A minibinder for a nucleotidyl transferase domain, one variant at a time

The target is a polymerase nucleotidyl transferase domain-containing protein from the FCB group.

Target sequence: MKKKTKYLSRLIRLYVNAIDPKTEVILYGSRARGDERPDSDWDILVLTDYSVDLVTERKFRDKLYDLELDTGEPLSIFVYYKNDWQTKQRITPFYENVTREGLRI

Starting minibinder sequence: MSKKKKFILKKLERFVRRHPEFKEEFEYLKGLAEKGELTLEIVAEVAERMAKRGPLTEKARAFIYIAEKLAEE

This is the structural model for those sequences.
Amino acid sequence: MKKKTKYLSRLIRLYVNAIDPKTEVILYGSRARGDERPDSDWDILVLTDYSVDLVTERKFRDKLYDLELDTGEPLSIFVYYKNDWQTKQRITPFYENVTREGLRI
Amino acid sequence: MSKKKKFILKKLERFVRRHPEFKEEFEYLKGLAEKGELTLEIVAEVAERMAKRGPLTEKARAFIYIAEKLAEE
Repeated sequence: MKKKTKYLSRLIRLYVNAIDPKTEVILYGSRARGDERPDSDWDILVLTDYSVDLVTERKFRDKLYDLELDTGEPLSIFVYYKNDWQTKQRITPFYENVTREGLRI
Repeated sequence: MSKKKKFILKKLERFVRRHPEFKEEFEYLKGLAEKGELTLEIVAEVAERMAKRGPLTEKARAFIYIAEKLAEE
């Protein structure tokens, strides 16, 4: 893992921990594969251990938006209830890609 | 246009490049943002129009979120 990827992943983990340290965070996409361009998004999947309503989703988006502003790094965020991810999303190409290349951070 | 506003506009553009189903909404909002006329009320109207076609998807909510941040600048 590149030094920048390690550093940003630590910051993402720390910012998410401020909401819920039990939340699983997966880096996927080019930053996880190591074939990113300098302006590539940081693709982030947040998996909660409880149902996600709009208020909860917004809390994670707001916190990680703060990180984007603090660092200037573009983040792309999706938030799922882990159970819904493992059942409802299991058949999607998105689930397959994240399972193949995702890095738990 | 402020540095922060340019950052957010570029973020929305990158999102739409990955999710071209939002291209028409993006071009509309971009035009208003460049003229300093984009408001949260306008973003809410776009979100309401999307919601008439069915419950908003995760992608649509991500688009709306970024659009709201753009409107706040």

Every structure and every binding result described here was computed by a model; none was measured in a laboratory.

The first variant carried two mutations in the binder: histidine 19 to tyrosine, in a loop, and lysine 69 to glutamine, in helix 4. His19 only grazed the target's Phe78. Lys69 formed a salt bridge with the target's Asp62 and packed against its Tyr65, but also sat near the like-charged Arg58. The variant was predicted to bind about as well as the starting design, which remained the template. Tyr19 now packed on Phe78, and Gln69 kept its packing on Tyr65 without the salt bridge. Arg18 of the binder also lost its salt bridge with Asp41. Gains and losses may simply have offset each other.

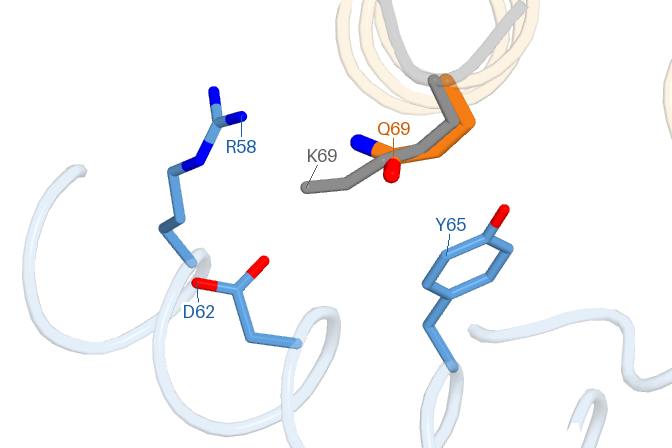
Lysine 69 to glutamine in the binder, with the old side chain in gray, the new one in orange and the target's Arg58, Asp62 and Tyr65 in blue. Only one of the repeated predictions is pictured each time, with dashes for its possible hydrogen bonds; the discussion ignores those that don't recur across predictions.

Next came arginine 18 to glutamate, in helix 1, and arginine 61 to glutamine, in helix 4. Arg18 had salt bridges with the target's Asp41 and Asp43, while Arg61 paired with Glu57 and packed on Leu54 and Glu57. By the model, this variant was far less likely to bind, and the template was kept. The model could not place the complex reliably, so there were no new contacts to interpret. Both mutations removed a positive charge facing acidic residues, a likely cause, though their shares cannot be separated.

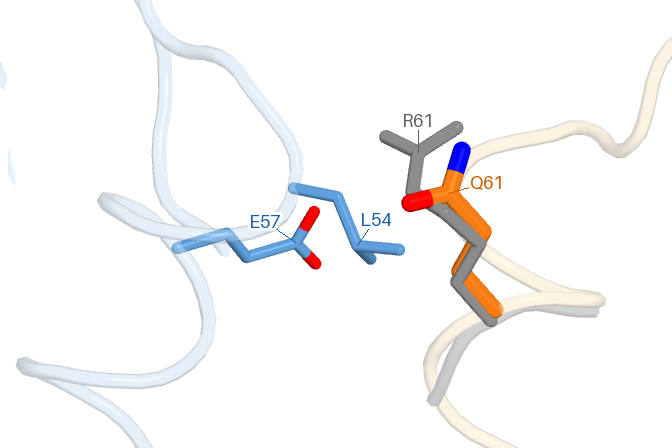
Arginine 61 to glutamine in the binder, near the target's Leu54 and Glu57.

The following variant combined isoleucine 8 to leucine, in helix 1, with glutamate 58 to proline, in helix 4. Ile8 made only slight contact with the target's Tyr65; Glu58 packed on Phe78 and Tyr80. The pair came out far ahead in the prediction and became the new template. Leu8 now packed properly on Tyr65, Pro58 still covered Phe78 and Tyr80, and the binder's Phe7 gained packing on Pro74. A nonpolar residue probably suits the two aromatic rings better than a charged one, but the mutations were not tested apart.

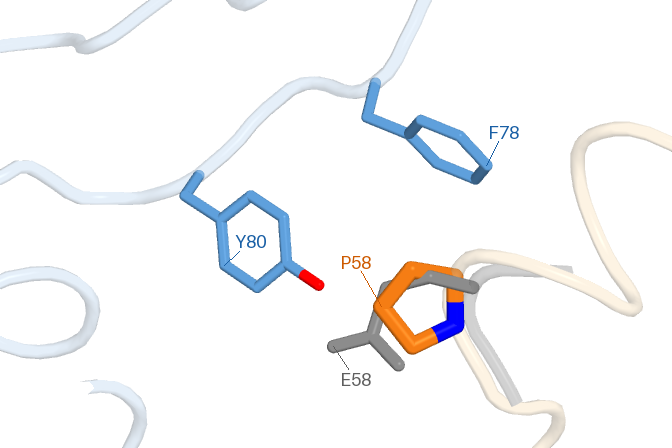
Glutamate 58 to proline in the binder, beside the target's Phe78 and Tyr80.

On that template, lysine 6 became arginine in helix 1 and lysine 59 became glutamate in helix 4. Lys6 had no lasting contact with the target, and Lys59 packed on Phe78. Affinity was expected to stay about the same, so the mutations were not carried forward. Arg6 still touched nothing steadily, and Glu59 packed on Phe78 as the lysine had. The contact with Phe78 seems not to depend on the sign of the charge here.

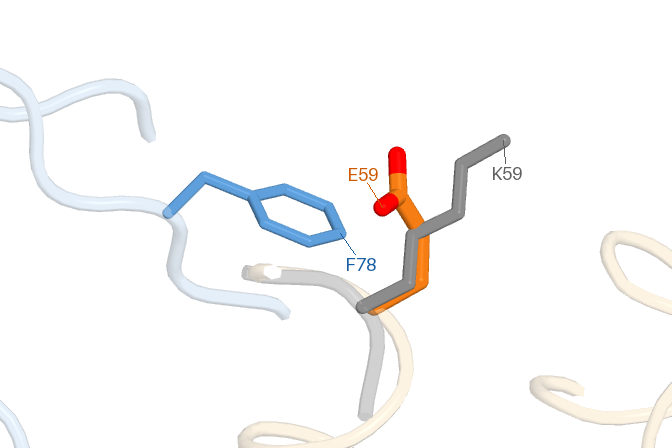
Lysine 59 to glutamate in the binder, next to the target's Phe78.

Two helix 4 residues changed in the next variant: arginine 61 to phenylalanine and tyrosine 65 to glutamine. Arg61 paired with and packed on the target's Glu57. The binder's Tyr65 packed on the target's Arg58, Arg61, Asp62 and Tyr65, and hydrogen-bonded to Asp62 and to the backbone of Arg61 and Asp62. The double mutation was predicted to diminish binding severely, and the template stood. No reliable placement emerged, so the new side chains' contacts are unknown. Losing a charge partner for Glu57 and an aromatic ring together is a plausible explanation.

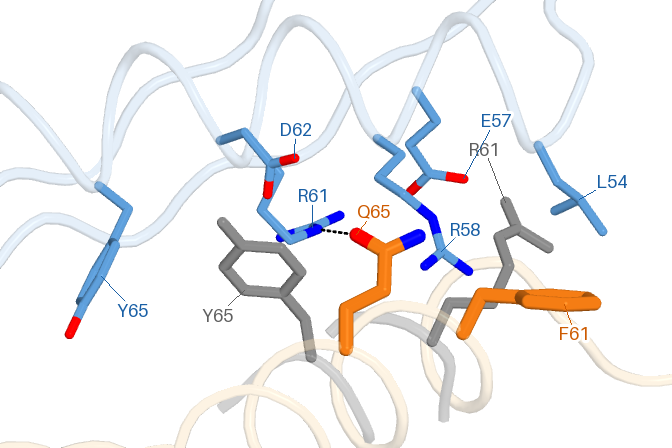
Tyrosine 65 to glutamine and arginine 61 to phenylalanine in the binder, with the target's Leu54, Glu57, Arg58, Arg61, Asp62 and Tyr65.

A triple variant then took arginine 18 to lysine, tyrosine 65 to glutamate and lysine 69 to methionine. In the template, Arg18 bridged to the target's Asp43, Tyr65 held the packing and hydrogen bonds just described, and Lys69 paired with Asp62 while packing on the target's Tyr65. It was a much poorer predicted binder, and the template was unchanged. Lys18 reached both Asp41 and Asp43, and Met69 packed on the target's Arg58, Arg61 and Tyr65. Glu65 paired with the target's Arg61 but lay close to Glu57, where like charges repel. That repulsion may have contributed, alongside the lost tyrosine hydrogen bonds.

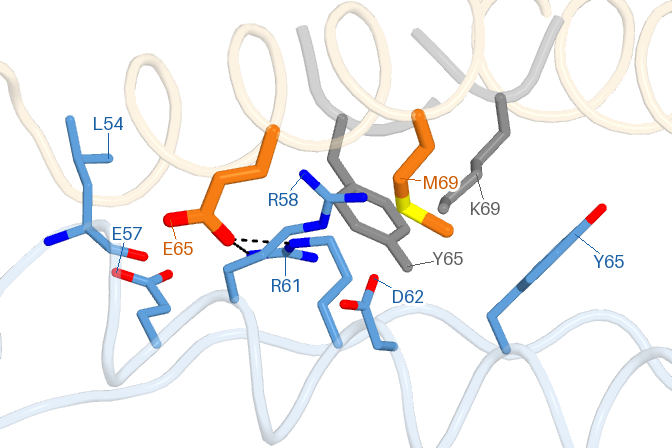
Tyrosine 65 to glutamate and lysine 69 to methionine in the binder, with the target's Leu54, Glu57, Arg58, Arg61, Asp62 and Tyr65.

Another triple variant changed leucine 8 to tryptophan, arginine 61 to glutamate and lysine 69 to histidine. Leu8 packed on the target's Tyr65, Arg61 paired with Glu57, and Lys69 bridged to Asp62 and packed on Tyr65. The model put this variant far behind the template, which was retained. Trp8 still packed on Tyr65, but His69 merely brushed Asp62. Glu61 packed on Leu54 with its negative charge close to that of Glu57. Replacing attraction with repulsion there probably hurt, though the other two mutations may share the blame.

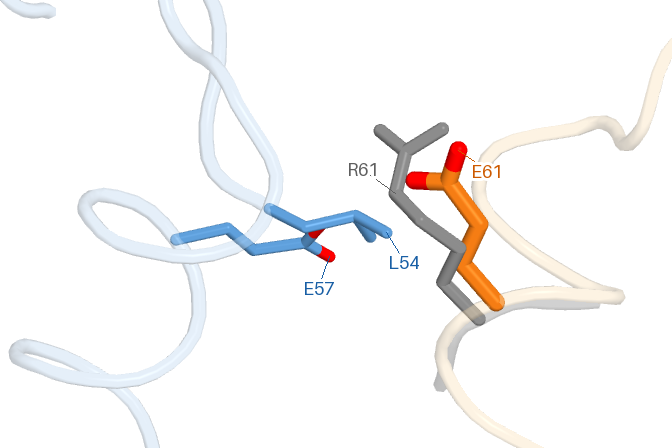
Arginine 61 to glutamate in the binder, facing the target's Leu54 and Glu57.

Alanine 62 to isoleucine and glutamate 68 to serine, both in helix 4, were tried together. Ala62 lightly touched the target's Arg61, Ile77 and Phe78, while Glu68 formed a salt bridge with Arg58. Affinity was expected to fall sharply, so neither mutation was kept. Ile62 packed on the target's Arg61 and Phe78, but Ser68 made no steady contact, and Pro58 lost its packing on Tyr80. The missing charge pair with Arg58 is one likely cost; the larger residue at 62 may be another.

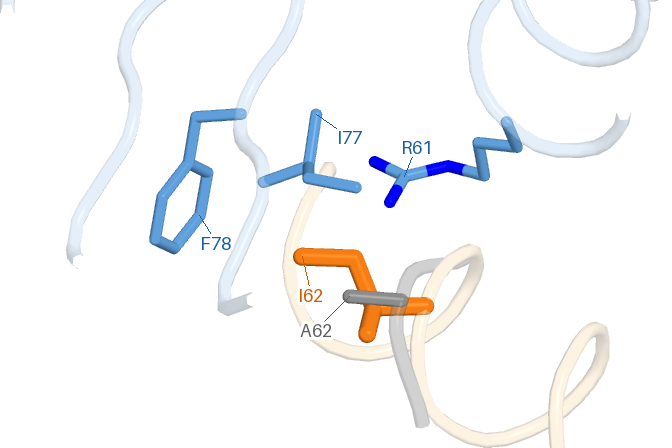
Alanine 62 to isoleucine in the binder, with the target's Arg61, Ile77 and Phe78.

In the next variant, lysine 11 became serine in helix 1 and lysine 69 became asparagine in helix 4. Lys11 packed on and paired with the target's Glu68, and hydrogen-bonded to the backbone of Leu75. Lys69 paired with Asp62 and packed on Tyr65. This combination was far less likely to bind, by the model, and the template held. Ser11 lost all steady contact, while Asn69 kept only the packing on Tyr65. The short, uncharged serine cannot replace lysine's salt bridge, which probably mattered, although both positions lost one.

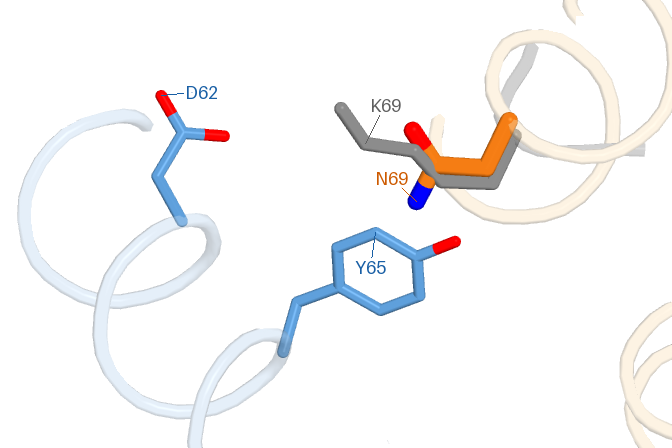
Lysine 69 to asparagine in the binder, near the target's Asp62 and Tyr65.

Histidine 19 to tyrosine and lysine 69 to glutamine returned on the current template, joined by glutamate 72 to lysine in helix 4. His19 still grazed Phe78, Lys69 still paired with Asp62 and packed on Tyr65, and Glu72 had no steady contact. The trio was predicted to boost binding and became the new template. Tyr19 packed on Phe78, Gln69 retained its place against Tyr65, and the binder's Arg61 gained packing on Leu54. Lys72 touched nothing steadily. The added aromatic contact at Phe78 may have helped, but the contacts do not show what Lys72 contributed.

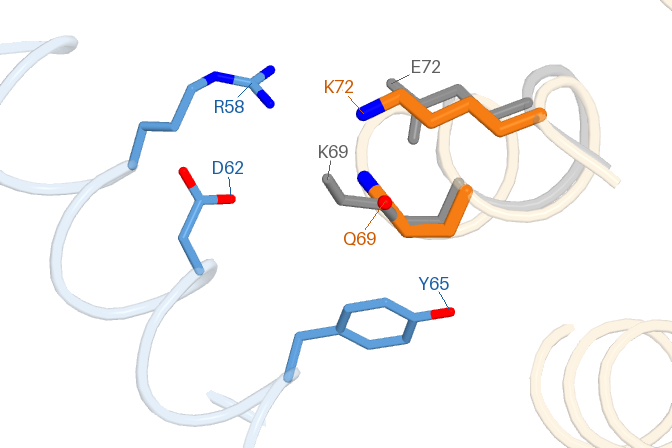
Lysine 69 to glutamine and glutamate 72 to lysine in the binder, with the target's Arg58, Asp62 and Tyr65.

Alanine 47 to lysine, in helix 3, was then paired with lysine 59 to glutamate. Ala47 was out of steady contact, and Lys59 packed on Phe78. The prediction showed no real difference, leaving the template in place. Lys47 found no partner on the target, and Glu59 again packed on Phe78. With the interface hardly altered, a level result is unsurprising.

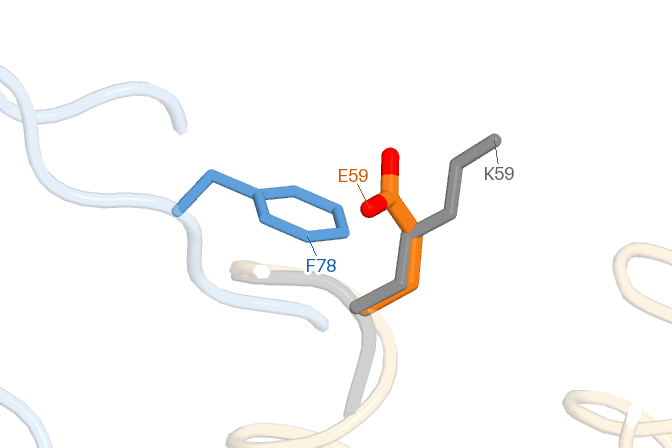
Lysine 59 to glutamate in the binder, beside the target's Phe78.

The next pair was arginine 61 to tryptophan and glutamine 69 to glutamate. Arg61 packed on Leu54 and Glu57 and paired with the latter; Gln69 packed on the target's Tyr65. Predicted binding dropped steeply, and the template was not replaced. Trp61 packed more widely, on Val52, Asp53, Leu54 and Glu57, while Glu69 stayed on Tyr65 but came close to the like-charged Asp62. Broader packing evidently did not make up for the variant's losses, which probably include the positive charge opposite Glu57.

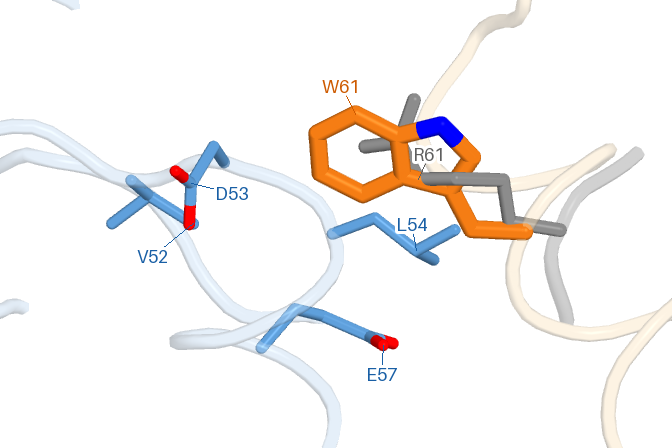
Arginine 61 to tryptophan in the binder, with the target's Val52, Asp53, Leu54 and Glu57.

Alanine 62 to phenylalanine was combined with glutamine 69 to leucine. Ala62 made faint contact with the target's Arg61, Ile77 and Phe78, and Gln69 packed on its Tyr65. The variant came out behind in the prediction, so the template stayed. Phe62 packed on Arg61, Ser76, Ile77 and Phe78, and Leu69 kept its packing on Tyr65. Yet the binder's Phe7 lost contact with Glu73 and Pro74, and Lys4 with Leu69. The bulkier residue at 62 may have disturbed the fit elsewhere, but the contacts do not settle it.

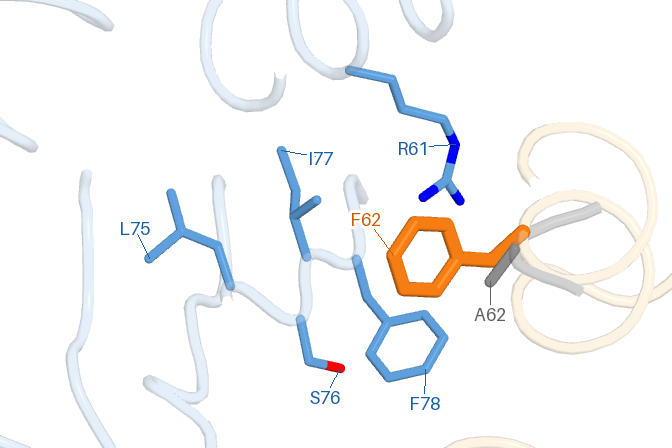
Alanine 62 to phenylalanine in the binder, with the target's Arg61, Leu75, Ser76, Ile77 and Phe78.

Lysine 4 to tyrosine, in helix 1, came with arginine 61 to threonine. Lys4 packed on the target's Leu69; Arg61 had its salt bridge with Glu57 and packing on Leu54 and Glu57. The model rated the result a far poorer binder, and the template persisted. Tyr4 still packed on Leu69, and Thr61 formed a hydrogen bond to Glu57, but Pro58 lost its packing on Phe78. A neutral hydrogen bond probably replaces a salt bridge poorly at 61.

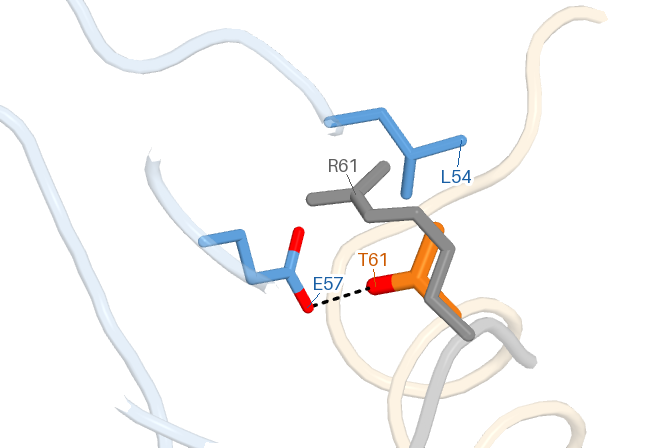
Arginine 61 to threonine in the binder, near the target's Leu54 and Glu57.

Phenylalanine 15 to histidine, in helix 1, and alanine 51 to glutamate, in helix 3, both involved residues with no steady target contact. The variant was expected to bind about equally well, and the template was left alone. Neither His15 nor Glu51 gained a steady contact, which fits the flat result.

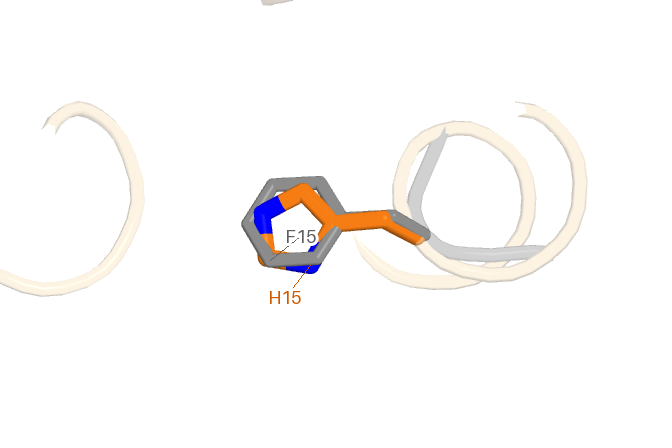
Phenylalanine 15 to histidine in the binder, with no target residue close enough to be drawn.

Three mutations followed: arginine 14 to aspartate in helix 1, then alanine 62 to glutamate and tyrosine 65 to leucine in helix 4. Arg14 paired with Asp41 and packed on Pro74, Ala62 touched the target lightly, and the binder's Tyr65 held its packing and hydrogen bonds around Asp62. Binding was predicted to suffer badly, and the template survived. Asp14 now faced the like-charged Asp41. Glu62 paired with the target's Arg61 but sat near Glu57, while Leu65 packed without hydrogen bonds. Added negative charge beside acidic residues is a likely part of the problem.

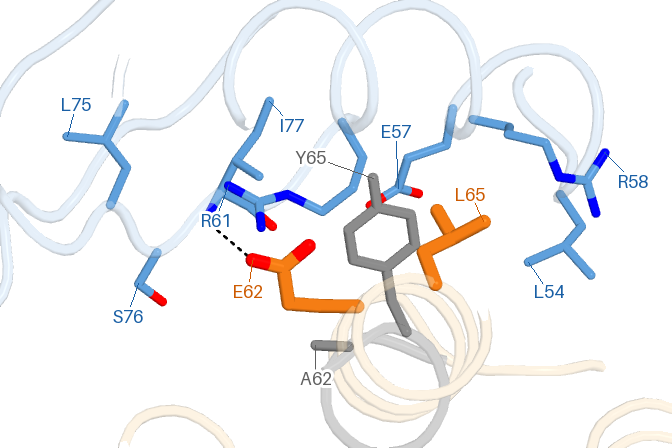
Tyrosine 65 to leucine and alanine 62 to glutamate in the binder, with the target's Leu54, Glu57, Arg58, Arg61, Leu75, Ser76 and Ile77.

Arginine 18 to histidine was then joined to arginine 61 to asparagine. Arg18 bridged to Asp43, and Arg61 to Glu57 with packing on Leu54. The pair was much less likely to bind, by the model, and was set aside. His18 lost steady contact, Asn61 kept only a hydrogen bond to Glu57, and the binder's Tyr65 stopped packing on the target's Tyr65. Two salt bridges had gone, which may explain the fall without showing which counted more.

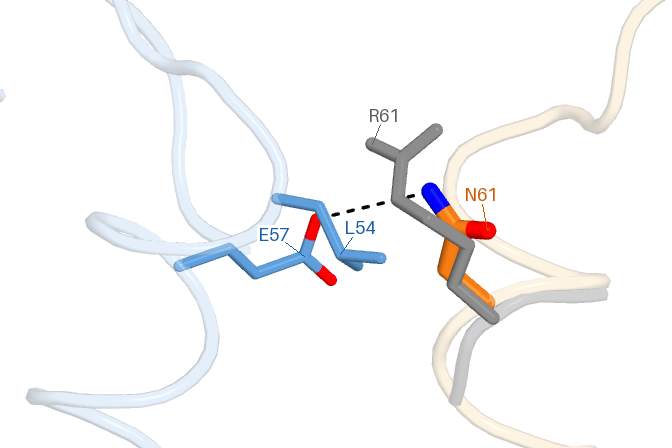
Arginine 61 to asparagine in the binder, close to the target's Leu54 and Glu57.

Lysine 59 to tyrosine and glutamine 69 to glutamate were also paired. Lys59 packed on Phe78 and Gln69 on the target's Tyr65. The variant was a poorer predicted binder, and the template remained. Tyr59 and Glu69 preserved those contacts, but Glu69 now lay near Asp62, and the binder's Tyr65 lost its hydrogen bond to Asp62's backbone. Repulsion between the two acids is a reasonable suspect, though Tyr59 cannot be cleared.

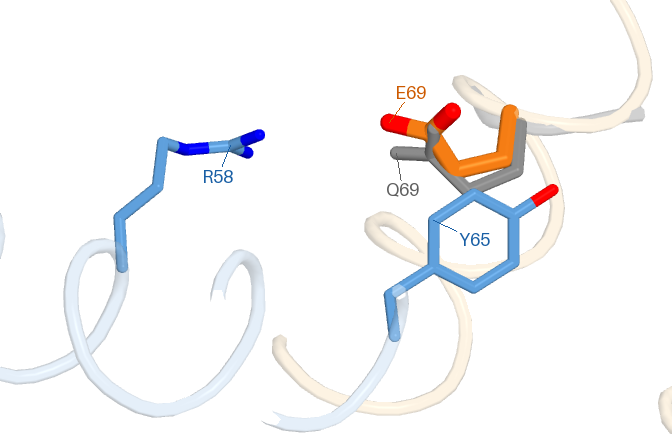
Glutamine 69 to glutamate in the binder, with the target's Arg58 and Tyr65.

That leaves the template with Leu8, Pro58, Tyr19, Gln69 and Lys72 as the overall best, predicted to bind far better than the starting design.

Final minibinder sequence: MSKKKKFLLKKLERFVRRYPEFKEEFEYLKGLAEKGELTLEIVAEVAERMAKRGPLTPKARAFIYIAEQLAKE

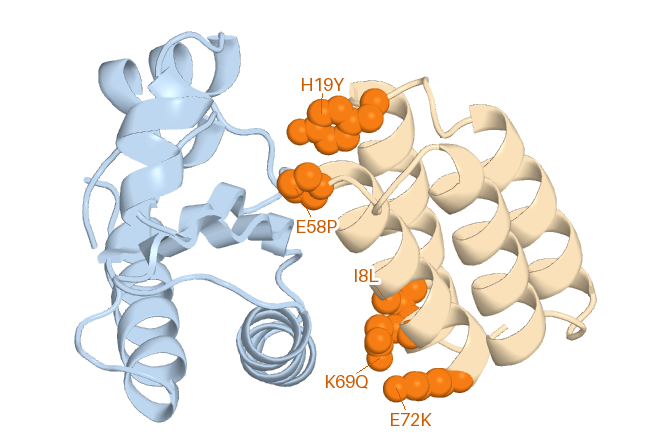
The whole final complex, with the target in pale blue, the binder in pale orange, and the side chains that differ from the start as orange spheres.

What the predictions favor is a binder that matches this target's charges and covers its exposed rings. At position 61, keep arginine opposite Glu57: every neutral, aromatic or acidic replacement came in a variant that fell far behind, though always with another mutation. Positive residues at 11, 14 and 18 likewise suit Glu68, Asp41 and Asp43, and an acid at 68 suits the target's Arg58. Tyrosine at 65 combines packing with hydrogen bonds around Asp62; glutamine, glutamate and leucine there all appeared in much weaker variants.

For the nonpolar patches, leucine at 8 suits Tyr65, proline at 58 suits Phe78 and Tyr80, and tyrosine at 19 adds cover over Phe78. Position 59 tolerates lysine or glutamate against Phe78. Position 69 accepts glutamine against Tyr65, while glutamate, close to Asp62, is best avoided. Keep alanine at 62, since larger residues there gained contacts but never a better prediction. Because most mutations were tested in combination, these are preferences to test singly, not settled rules. The broadest caution is against trading a well-placed charge for extra packing, or placing an acid beside the target's own acids.